The binder covers a largely nonpolar surface of its target, a TIGR04076 family protein. A helical stretch forms the middle of this site, bordered by a short strand and by loops rich in aromatic residues and prolines. The binder is a 93-residue minibinder with three helices, the second of which supplies much of the contact.

Target sequence: MRGLSIAMTSKNDCVGQAPRKVVARVINQKGYCAIGHKVGDVIEFDHFGVKGDICINALFTMLPVVYAMMHNSYFPWAEDQCKELHACPDPNNPVVFELDRSELMELKASG

Starting binder: GLSDAEEEALVKPPVKLMIKATKLFAKYVKSMPNDGYKSKVLFLKNVAARTKKQIMALKAAIKANPNLAKYFKKLLKAQKKLYKVLKKKIAAQ

Structure prediction before any mutation:
């Protein structure tokens, strides 16, 4: 990079290197969430663990997308390859997560 | 980064667990009564929509990862079966 780091933000910067960390952040919530999710909650995924609390139904329905995001997958439906939206399947309390793969996974589990 | 073998070792066990979970959930869906309760039907429709997105994402992952494709293909197969089970159950309500 010849000094253009800010201008070099690209929607495809997140495809080409793997594995990536995926960070899920609650960005929208309607109604009452029984497990207590709030806007701003963060859940972090890598191959070594999950940090944060997450509804089991949200987790079950999100994991294959998370693994695809970790592993260099190009999503032709997405303009920004760094981000995907995922909604919890709960009919009464749909929590919306923004999944972000901007960071590479750290390679040491204990470090 | 990781070698192909190291990446494979990280992906294989959790993908096998996701396949088992997918199959168990499909059995659970099959066992649900066909009583038409609104919240159940909406839940099933939401899961079907998420499963369709999971199928699309797995196809992308297979294309991107020749070394992992055999594991993602097995999960894709299980997810396609779940999607068919969900559509059938929804239609029966």
């Amino acid at each position: 990079m010849r000094g253009l780091s800010i201008a070099m933000t690209s929607k495809n910067d997140c495809v080409g290197q793997a594995p990536r960390k995926v960070v899920a952040r609650v960005i929208n919530q309607k109604g009452y969430c029984a497990i207590g999710h709030k806007v701003g909650d963060v859940i972090e995924f890598d191959h070594f663990g999950v940090k944060g609390d997450i509804c089991i139904n949200a987790l079950f329905t999100m994991l294959p997308v998370v693994y695809a995001m970790m592993h260099n997958s190009y999503f032709p439906w997405a303009e920004d390859q760094c981000k995907e939206l995922h909604a919890c399947p709960d009919p009464n309390n749909p929590v919306v997560f923004e999944l972000d793969r901007s960071e590479l996974m750290e390679l040491k589990a204990s470090g | 980064g990781l070698s192909d073998a190291e990446e494979e070792a990280l992906v294989k066990p959790p993908v096998k667990l996701m396949i088992k979970a997918t199959k168990l959930f499909a059995k659970y869906v099959k066992s649900m009564p066909n009583d038409g309760y609104k919240s159940k039907v909406l839940f099933l429709k939401n899961v079907a929509a998420r499963t369709k997105k999971q199928i699309m994402a797995l196809k992308a992952a297979i294309k991107a990862n020749p070394n992992l494709a055999k594991y993602f293909k097995k999960l894709l197969k299980a997810q396609k079966k779940l999607y068919k089970v969900l559509k059938k159950k929804i239609a029966a309500q």

All structures and effects on binding described here are predicted by computation, not measured. Each round edits the baseline, meaning the best design so far.

## Round 1: positions 10 and 64

What happens on changing leucine 10 to glutamine and alanine 64 to leucine? In the binder's first helix, Leu10 rests against target His47, while Ala64 in the second only grazes target His71, Asn72 and Ser73.

The pair is predicted to be very harmful, and no reliable bound arrangement emerges. Losing a nonpolar contact or crowding the target loop could be responsible, but the two effects cannot be separated.

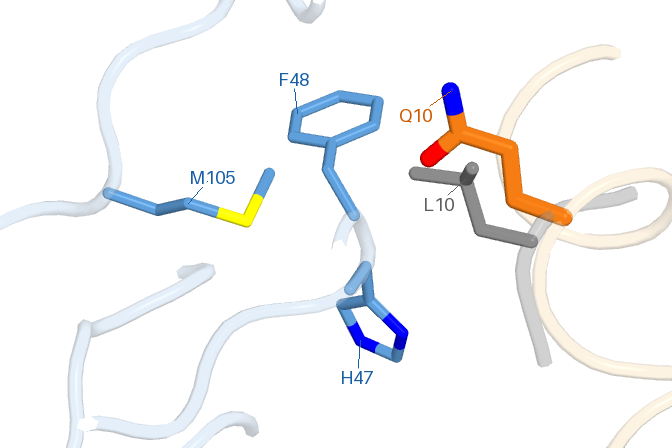
Leucine 10 to glutamine is overlaid on the earlier pose, with the old side chain gray, the new one orange, and target His47, Phe48 and Met105 blue. Only one of the repeated predictions is pictured each time, with dashes for its possible hydrogen bonds; the text counts only contacts that most of the models share.

## Round 2: position 79

Binder Gln79, in the third helix, just brushes target Pro64. How does glutamine 79 to arginine fare?

On this baseline, the edit is predicted to be strongly harmful. The binder cannot be placed with confidence, so no contacts explain the result. Perhaps another positive charge is unwelcome on a binder face already carrying Arg50 and Lys53.

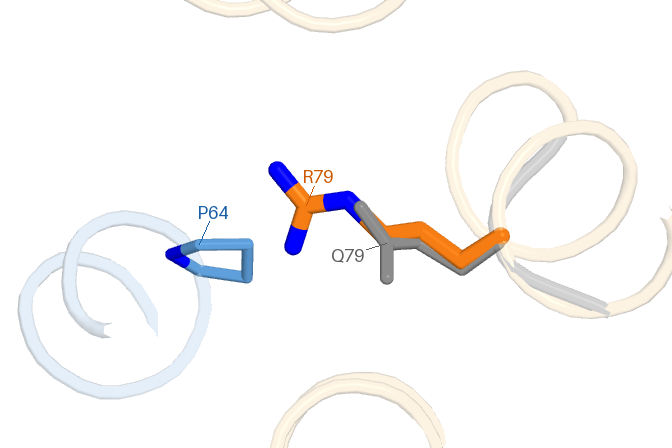
Glutamine 79 to arginine is overlaid on the earlier pose beside target Pro64.

## Round 3: position 43

What follows from changing phenylalanine 43 to arginine? This ring on the binder's second helix lies against target Asn57, Pro89 and Pro91.

The prediction is that the edit is harmful, and the binding mode becomes uncertain. Aromatic rings stack well on prolines, and a flexible, charged chain is probably a poor substitute.

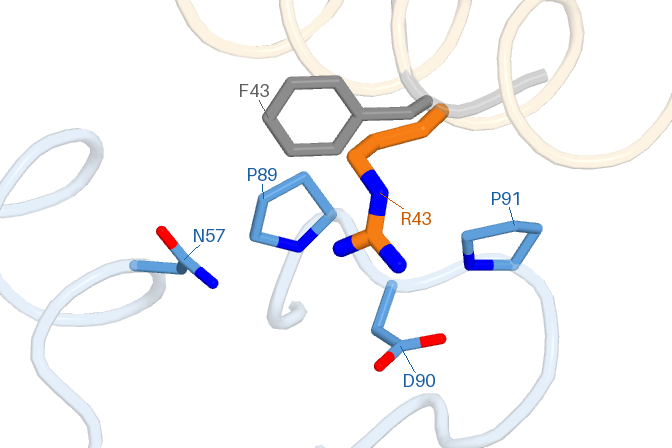
Phenylalanine 43 to arginine appears with target Asn57, Pro89, Asp90 and Pro91.

## Round 4: position 54

Gln54, in the binder's second helix, touches target Thr61 and Pro64 and hydrogen-bonds to the Thr61 backbone. What does glutamine 54 to aspartate do?

It is predicted to be helpful, and Asp54 enters the baseline. The shorter side chain keeps only the Pro64 contact, while binder Met18 and Leu75 lose theirs with that proline. These losses do not explain the gain, though a compact acid might fit more easily or offset the binder's nearby positive charges.

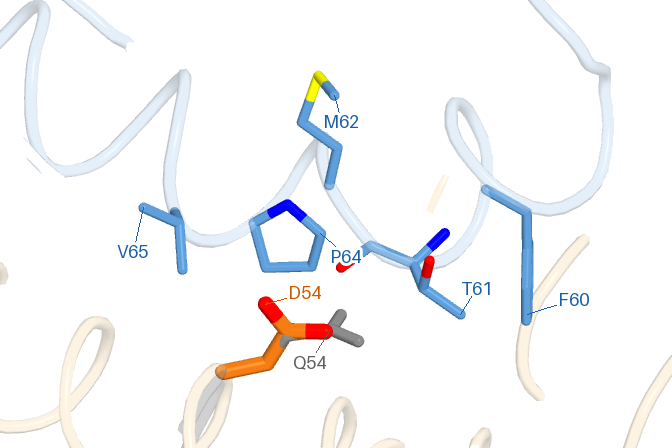
Glutamine 54 to aspartate is shown among target Phe60, Thr61, Pro64 and Val65.

## Round 5: position 61

What comes of changing alanine 61 to leucine? Late in the second helix, binder Ala61 touches target Ala68 and makes a backbone hydrogen bond to target Ser73.

The edit is predicted to be harmless but brings no advantage, so the baseline stays. Leucine keeps both interactions and reaches target Tyr67, as does binder Phe72. Binder Ala57 loses contact with target Phe75, however, so gains and losses may cancel.

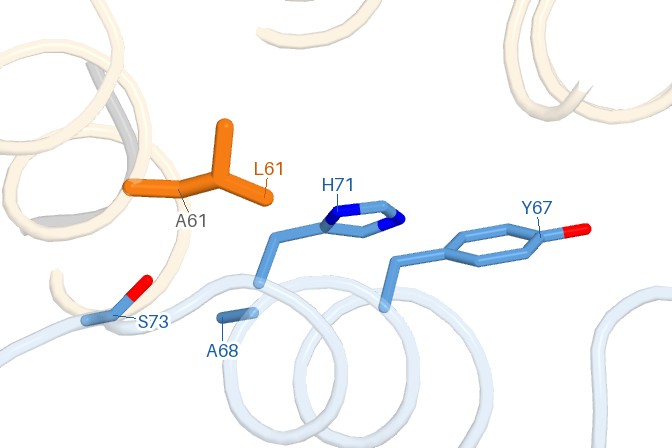
Alanine 61 to leucine is drawn with target Tyr67, Ala68, His71 and Ser73.

## Round 6: position 57

Binder Ala57, on the second helix, sits against target Val65 and Phe75. How does the design respond to alanine 57 to leucine?

A severely harmful effect is predicted, with no dependable model of the complex. Although leucine suits nonpolar neighbors chemically, this space probably has room for little more than a methyl group.

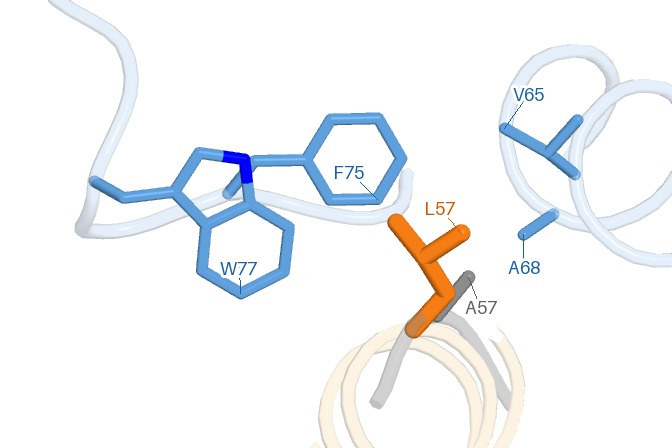
Alanine 57 to leucine appears among target Val65, Ala68, Phe75 and Trp77.

## Round 7: positions 43 and 60

What if phenylalanine 43 to glutamine accompanies alanine 60 to histidine? Binder Phe43 covers target Asn57, Pro89 and Pro91, and Ala60, farther along the same helix, meets target Phe75.

Together they are predicted to be very harmful, leaving the binder without a convincing placement. Both put polar groups at nonpolar contacts, so either could be to blame.

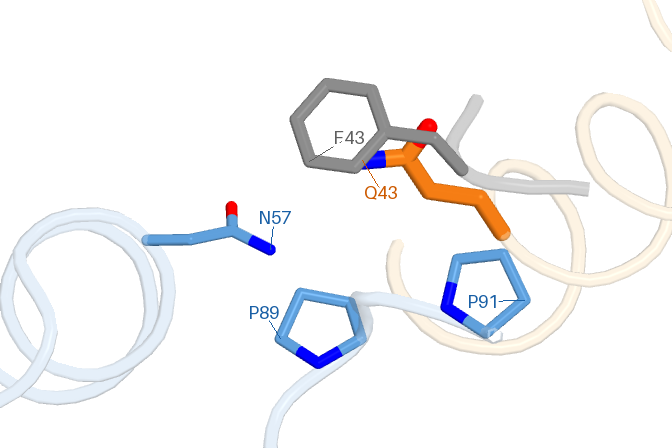
Phenylalanine 43 to glutamine is shown beside target Asn57, Pro89 and Pro91.

## Round 8: position 56

Met56 on the binder's second helix leans on target Trp77. What is the effect of methionine 56 to lysine?

This edit is predicted to be harmless, leaving the design about level, and it is not kept. Lys56 also lies against Trp77, suggesting that its hydrocarbon stem can stand in for methionine.

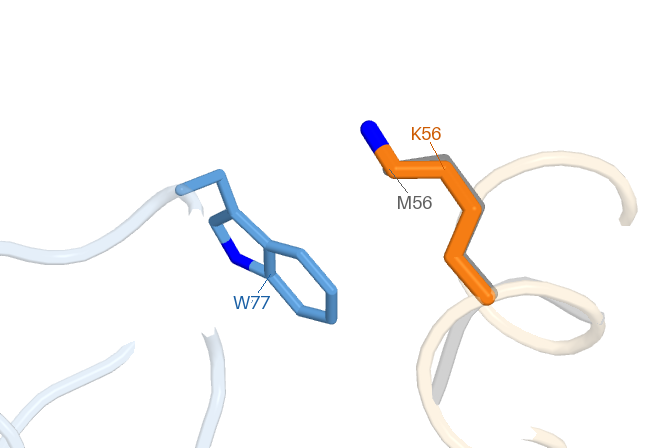
Methionine 56 to lysine is drawn next to target Trp77.

## Round 9: positions 43 and 54

How do phenylalanine 43 to tyrosine and aspartate 54 to lysine fare together? The binder's ring contacts target Asn57, Pro89 and Pro91, and its aspartate touches target Pro64.

The combination is predicted to be highly harmful and yields no trustworthy bound structure. Tyrosine adds a hydroxyl that may not fit, while lysine lengthens position 54 and reverses its charge. Neither edit is isolated here.

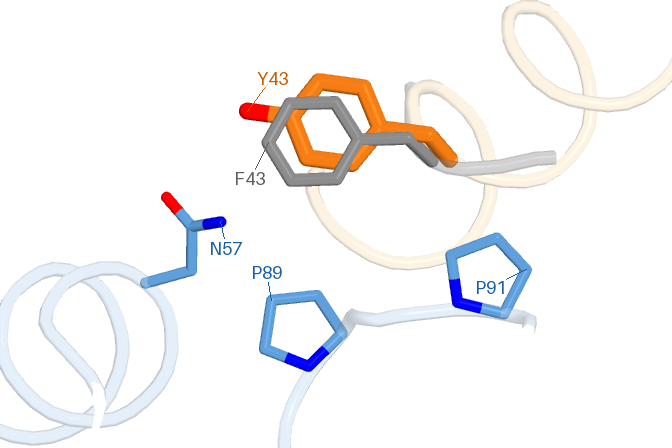
Phenylalanine 43 to tyrosine is overlaid on the earlier pose near target Asn57, Pro89 and Pro91.

## Round 10: positions 50 and 79

Binder Arg50, in the second helix, touches target Thr61, His86 and Ala87 and hydrogen-bonds to the Ala87 backbone. Binder Gln79 only skims target Pro64. What results from arginine 50 to aspartate with glutamine 79 to arginine?

The pair is predicted to be helpful, and both edits join the baseline. Asp50 hydrogen-bonds to target Thr61 and still touches His86. Arg79 lies along target Phe60 and Pro64 and hydrogen-bonds to the Phe60 backbone, while binder Leu75 regains Pro64.

Arg79 fares badly in round 2, so its surroundings appear to matter. The binder's aspartates at 50 and 54 may now balance its charge.

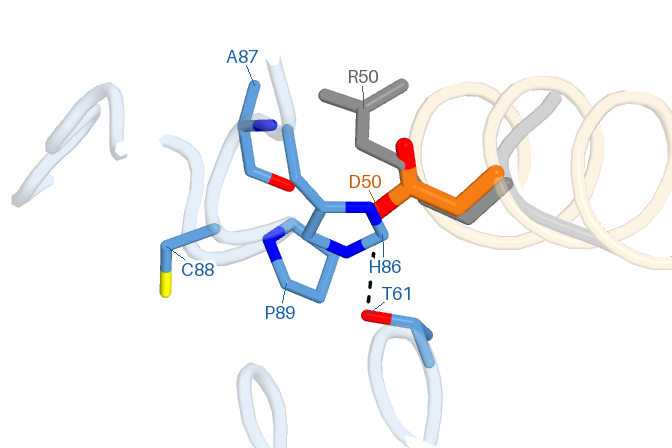
Arginine 50 to aspartate appears with target Thr61, His86, Ala87 and Pro89.

## Round 11: positions 50 and 54

What happens with aspartate 50 to asparagine and aspartate 54 to leucine? Binder Asp50 hydrogen-bonds to target Thr61 and touches His86, while binder Asp54 meets target Pro64.

These edits are predicted to be very harmful. Asn50 still touches target Thr61 but bonds to the Ala87 backbone instead, and Leu54 contacts target Thr61 and Pro64. Since both remain in contact, the cost may lie in removing two negative charges from around binder Arg79.

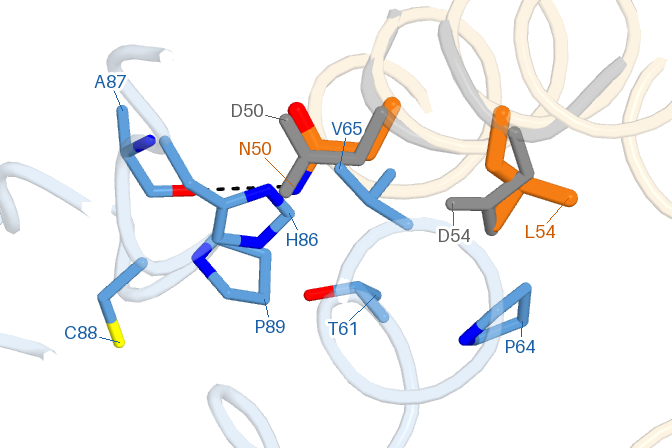
Aspartate 50 to asparagine and aspartate 54 to leucine are shown with target Thr61, Pro64, His86 and Ala87.

## Round 12: positions 56 and 57

Binder Met56 rests on target Trp77, and binder Ala57 on target Val65 and Phe75. What do methionine 56 to leucine and alanine 57 to methionine bring?

The predicted effect is strongly harmful. Leu56 keeps Trp77, and Met57 additionally reaches target Ala68, Trp77 and Glu84. Yet binder Ala61 loses its hydrogen bond to target Ser73, and binder Asn65 shifts from target His71 to Asn72. Taken with round 6, this suggests that bulk at 57 displaces the neighboring contacts, although Leu56 may contribute.

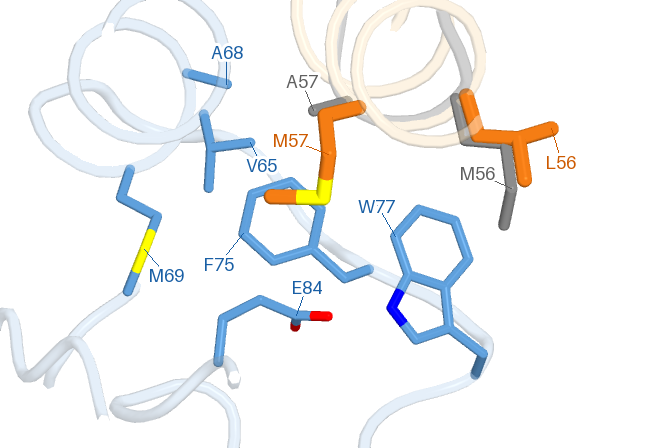
Alanine 57 to methionine and methionine 56 to leucine appear among target Val65, Ala68, Phe75, Trp77 and Glu84.

## Round 13: positions 25 and 75

What about phenylalanine 25 to glutamate with leucine 75 to tyrosine? Phe25 in the binder's first helix meets target Phe60, and Leu75 in the third meets target Pro64.

This pairing is predicted to be severely harmful. Both new residues keep the same partners, though binder Leu10 loses a backbone hydrogen bond to target His47. A carboxylate against a nonpolar ring is a plausible cause, as is the larger tyrosine.

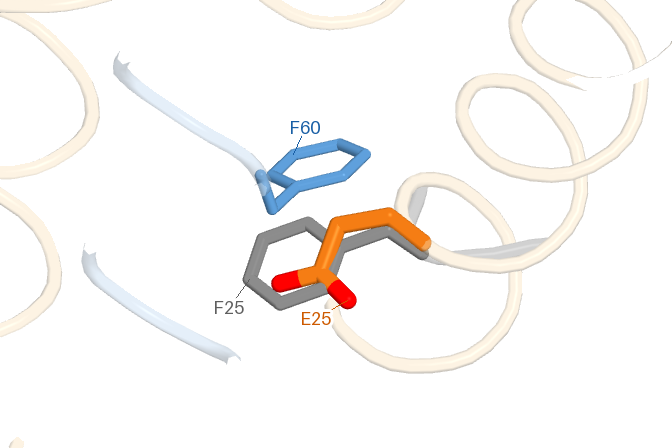
Phenylalanine 25 to glutamate is drawn beside target Phe60.

## Round 14: position 19

Ile19, in the binder's first helix, has no lasting contact with the target. What does isoleucine 19 to valine do?

The edit is predicted to be harmless, with no clear change, and is not carried forward. Valine makes no steady contact either, so trimming one carbon probably leaves the interface undisturbed.

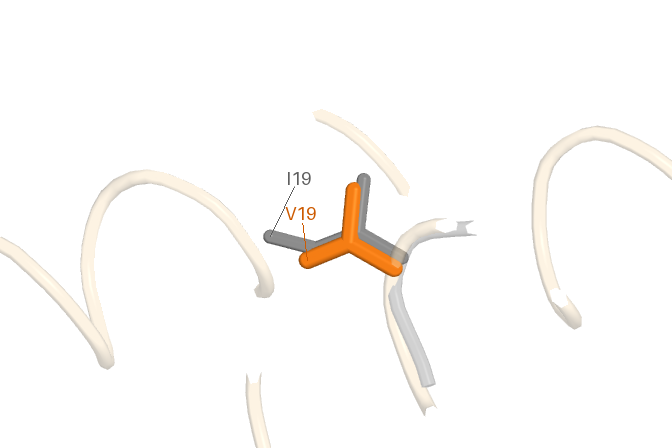
Isoleucine 19 to valine is shown with no target residue close enough to draw.

## Round 15: positions 37 and 50

How does the baseline take tyrosine 37 to aspartate and aspartate 50 to arginine? Tyr37 sits in a binder loop without a regular target partner, while Asp50 engages target Thr61 and His86.

The two are predicted to be harmful together. Asp37 finds no partner, and Arg50 recovers its bond to the backbone of target Ala87 but lacks the one to Thr61. Binder Leu10 also loses its backbone bond to target His47. The result fits a preference for an acid at 50 when Arg79 is present, though the loop edit may matter too.

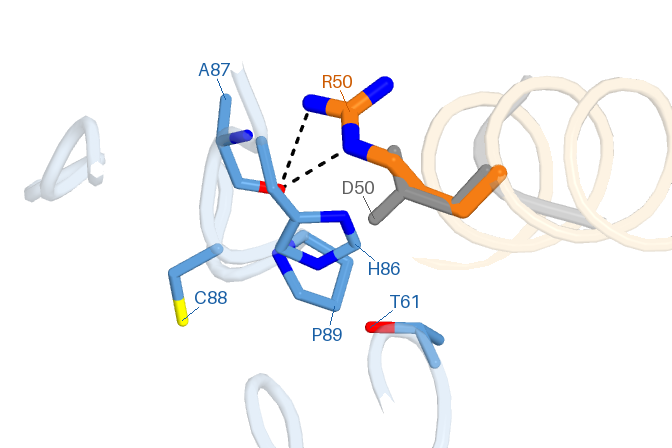
Aspartate 50 to arginine appears beside target Thr61, His86, Ala87 and Pro89.

## Round 16: position 10

Binder Leu10 touches target His47 and, in this baseline, makes a backbone hydrogen bond to it. What follows from leucine 10 to alanine?

A helpful effect is predicted, and Ala10 becomes part of the baseline. It still touches His47 but lacks the hydrogen bond, so the contacts offer no clear explanation. A small residue that favors helices may simply settle more comfortably here.

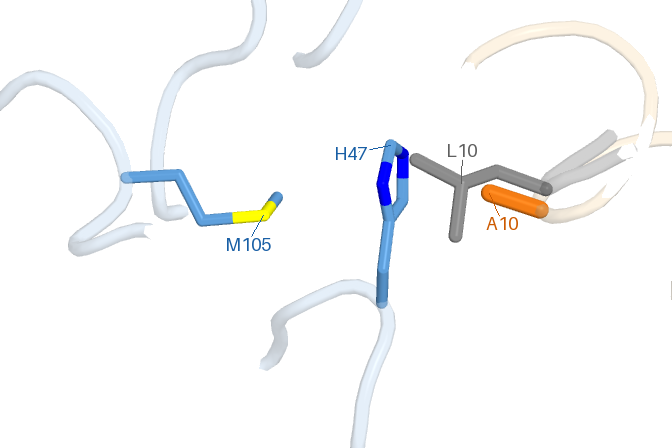
Leucine 10 to alanine is shown with target His47 and Met105.

## Round 17: positions 58 and 64

What is the result of leucine 58 to phenylalanine plus alanine 64 to aspartate? On the binder's second helix, Leu58 contacts target Pro64, and Ala64 lightly brushes the target loop from His71 to Ser73.

The combination is predicted to be harmful. Phe58 keeps Pro64, Asp64 hydrogen-bonds to the backbone of target Tyr74, and binder Val47 and Lys53 gain contacts. Meanwhile, binder Ala10, Val11 and Ala21 lose target His47, His71 and Phe60, respectively. The binder may be tilting toward its second helix at the expense of its first.

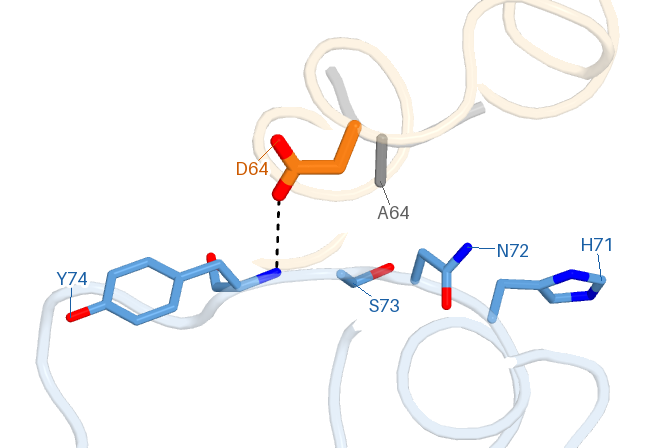
Alanine 64 to aspartate is drawn with target His71, Asn72, Ser73 and Tyr74.

## Round 18: position 54

Binder Asp54 touches only Pro64 on the target. How does aspartate 54 to glutamate fare?

The extra methylene is predicted to be harmful. Glu54 reaches target Thr61 as well as Pro64, as glutamine and leucine do at this position. With the charge unchanged, short length appears to be part of aspartate's advantage.

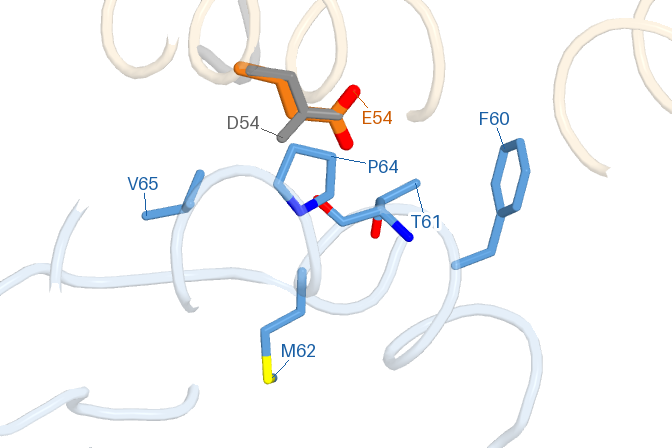
Aspartate 54 to glutamate appears among target Phe60, Thr61, Pro64 and Val65.

## What the target favors

The best design is the baseline from round 16, which is predicted to be far better than the start and has a confidently modelled interface. It carries leucine 10 to alanine, arginine 50 to aspartate, glutamine 54 to aspartate and glutamine 79 to arginine.

Final binder: GLSDAEEEAAVKPPVKLMIKATKLFAKYVKSMPNDGYKSKVLFLKNVAADTKKDIMALKAAIKANPNLAKYFKKLLKARKKLYKVLKKKIAAQ

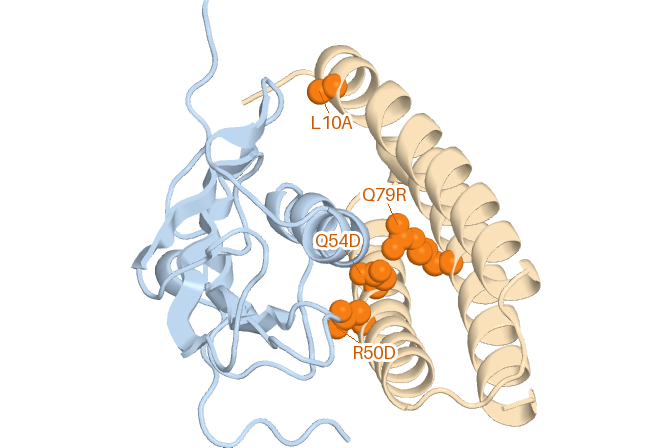
The whole final complex shows the target in pale blue and the binder in pale orange, with side chains that differ from the start as orange spheres.

The predictions favor broad nonpolar coverage. Binder Phe43 lies on target Pro89 and Pro91, binder Phe25 and Leu82 on target Phe60, and binder Met18, Leu58 and Leu75 around target Pro64. Among these, only Phe43 is tested alone.

Within that surface, they favor short acids at binder positions 50 and 54 together with Arg79, giving hydrogen bonds to target Thr61 and the Phe60 backbone. Alanine is preferred at binder positions 10 and 57, while 56 tolerates lysine, 61 leucine and 19 valine.

They argue against bulk at 57, longer side chains at 54, polar replacements for the phenylalanines, and Arg79 without the accompanying acids. Extra contacts alone do not improve predicted binding, especially when they come at the cost of contacts elsewhere.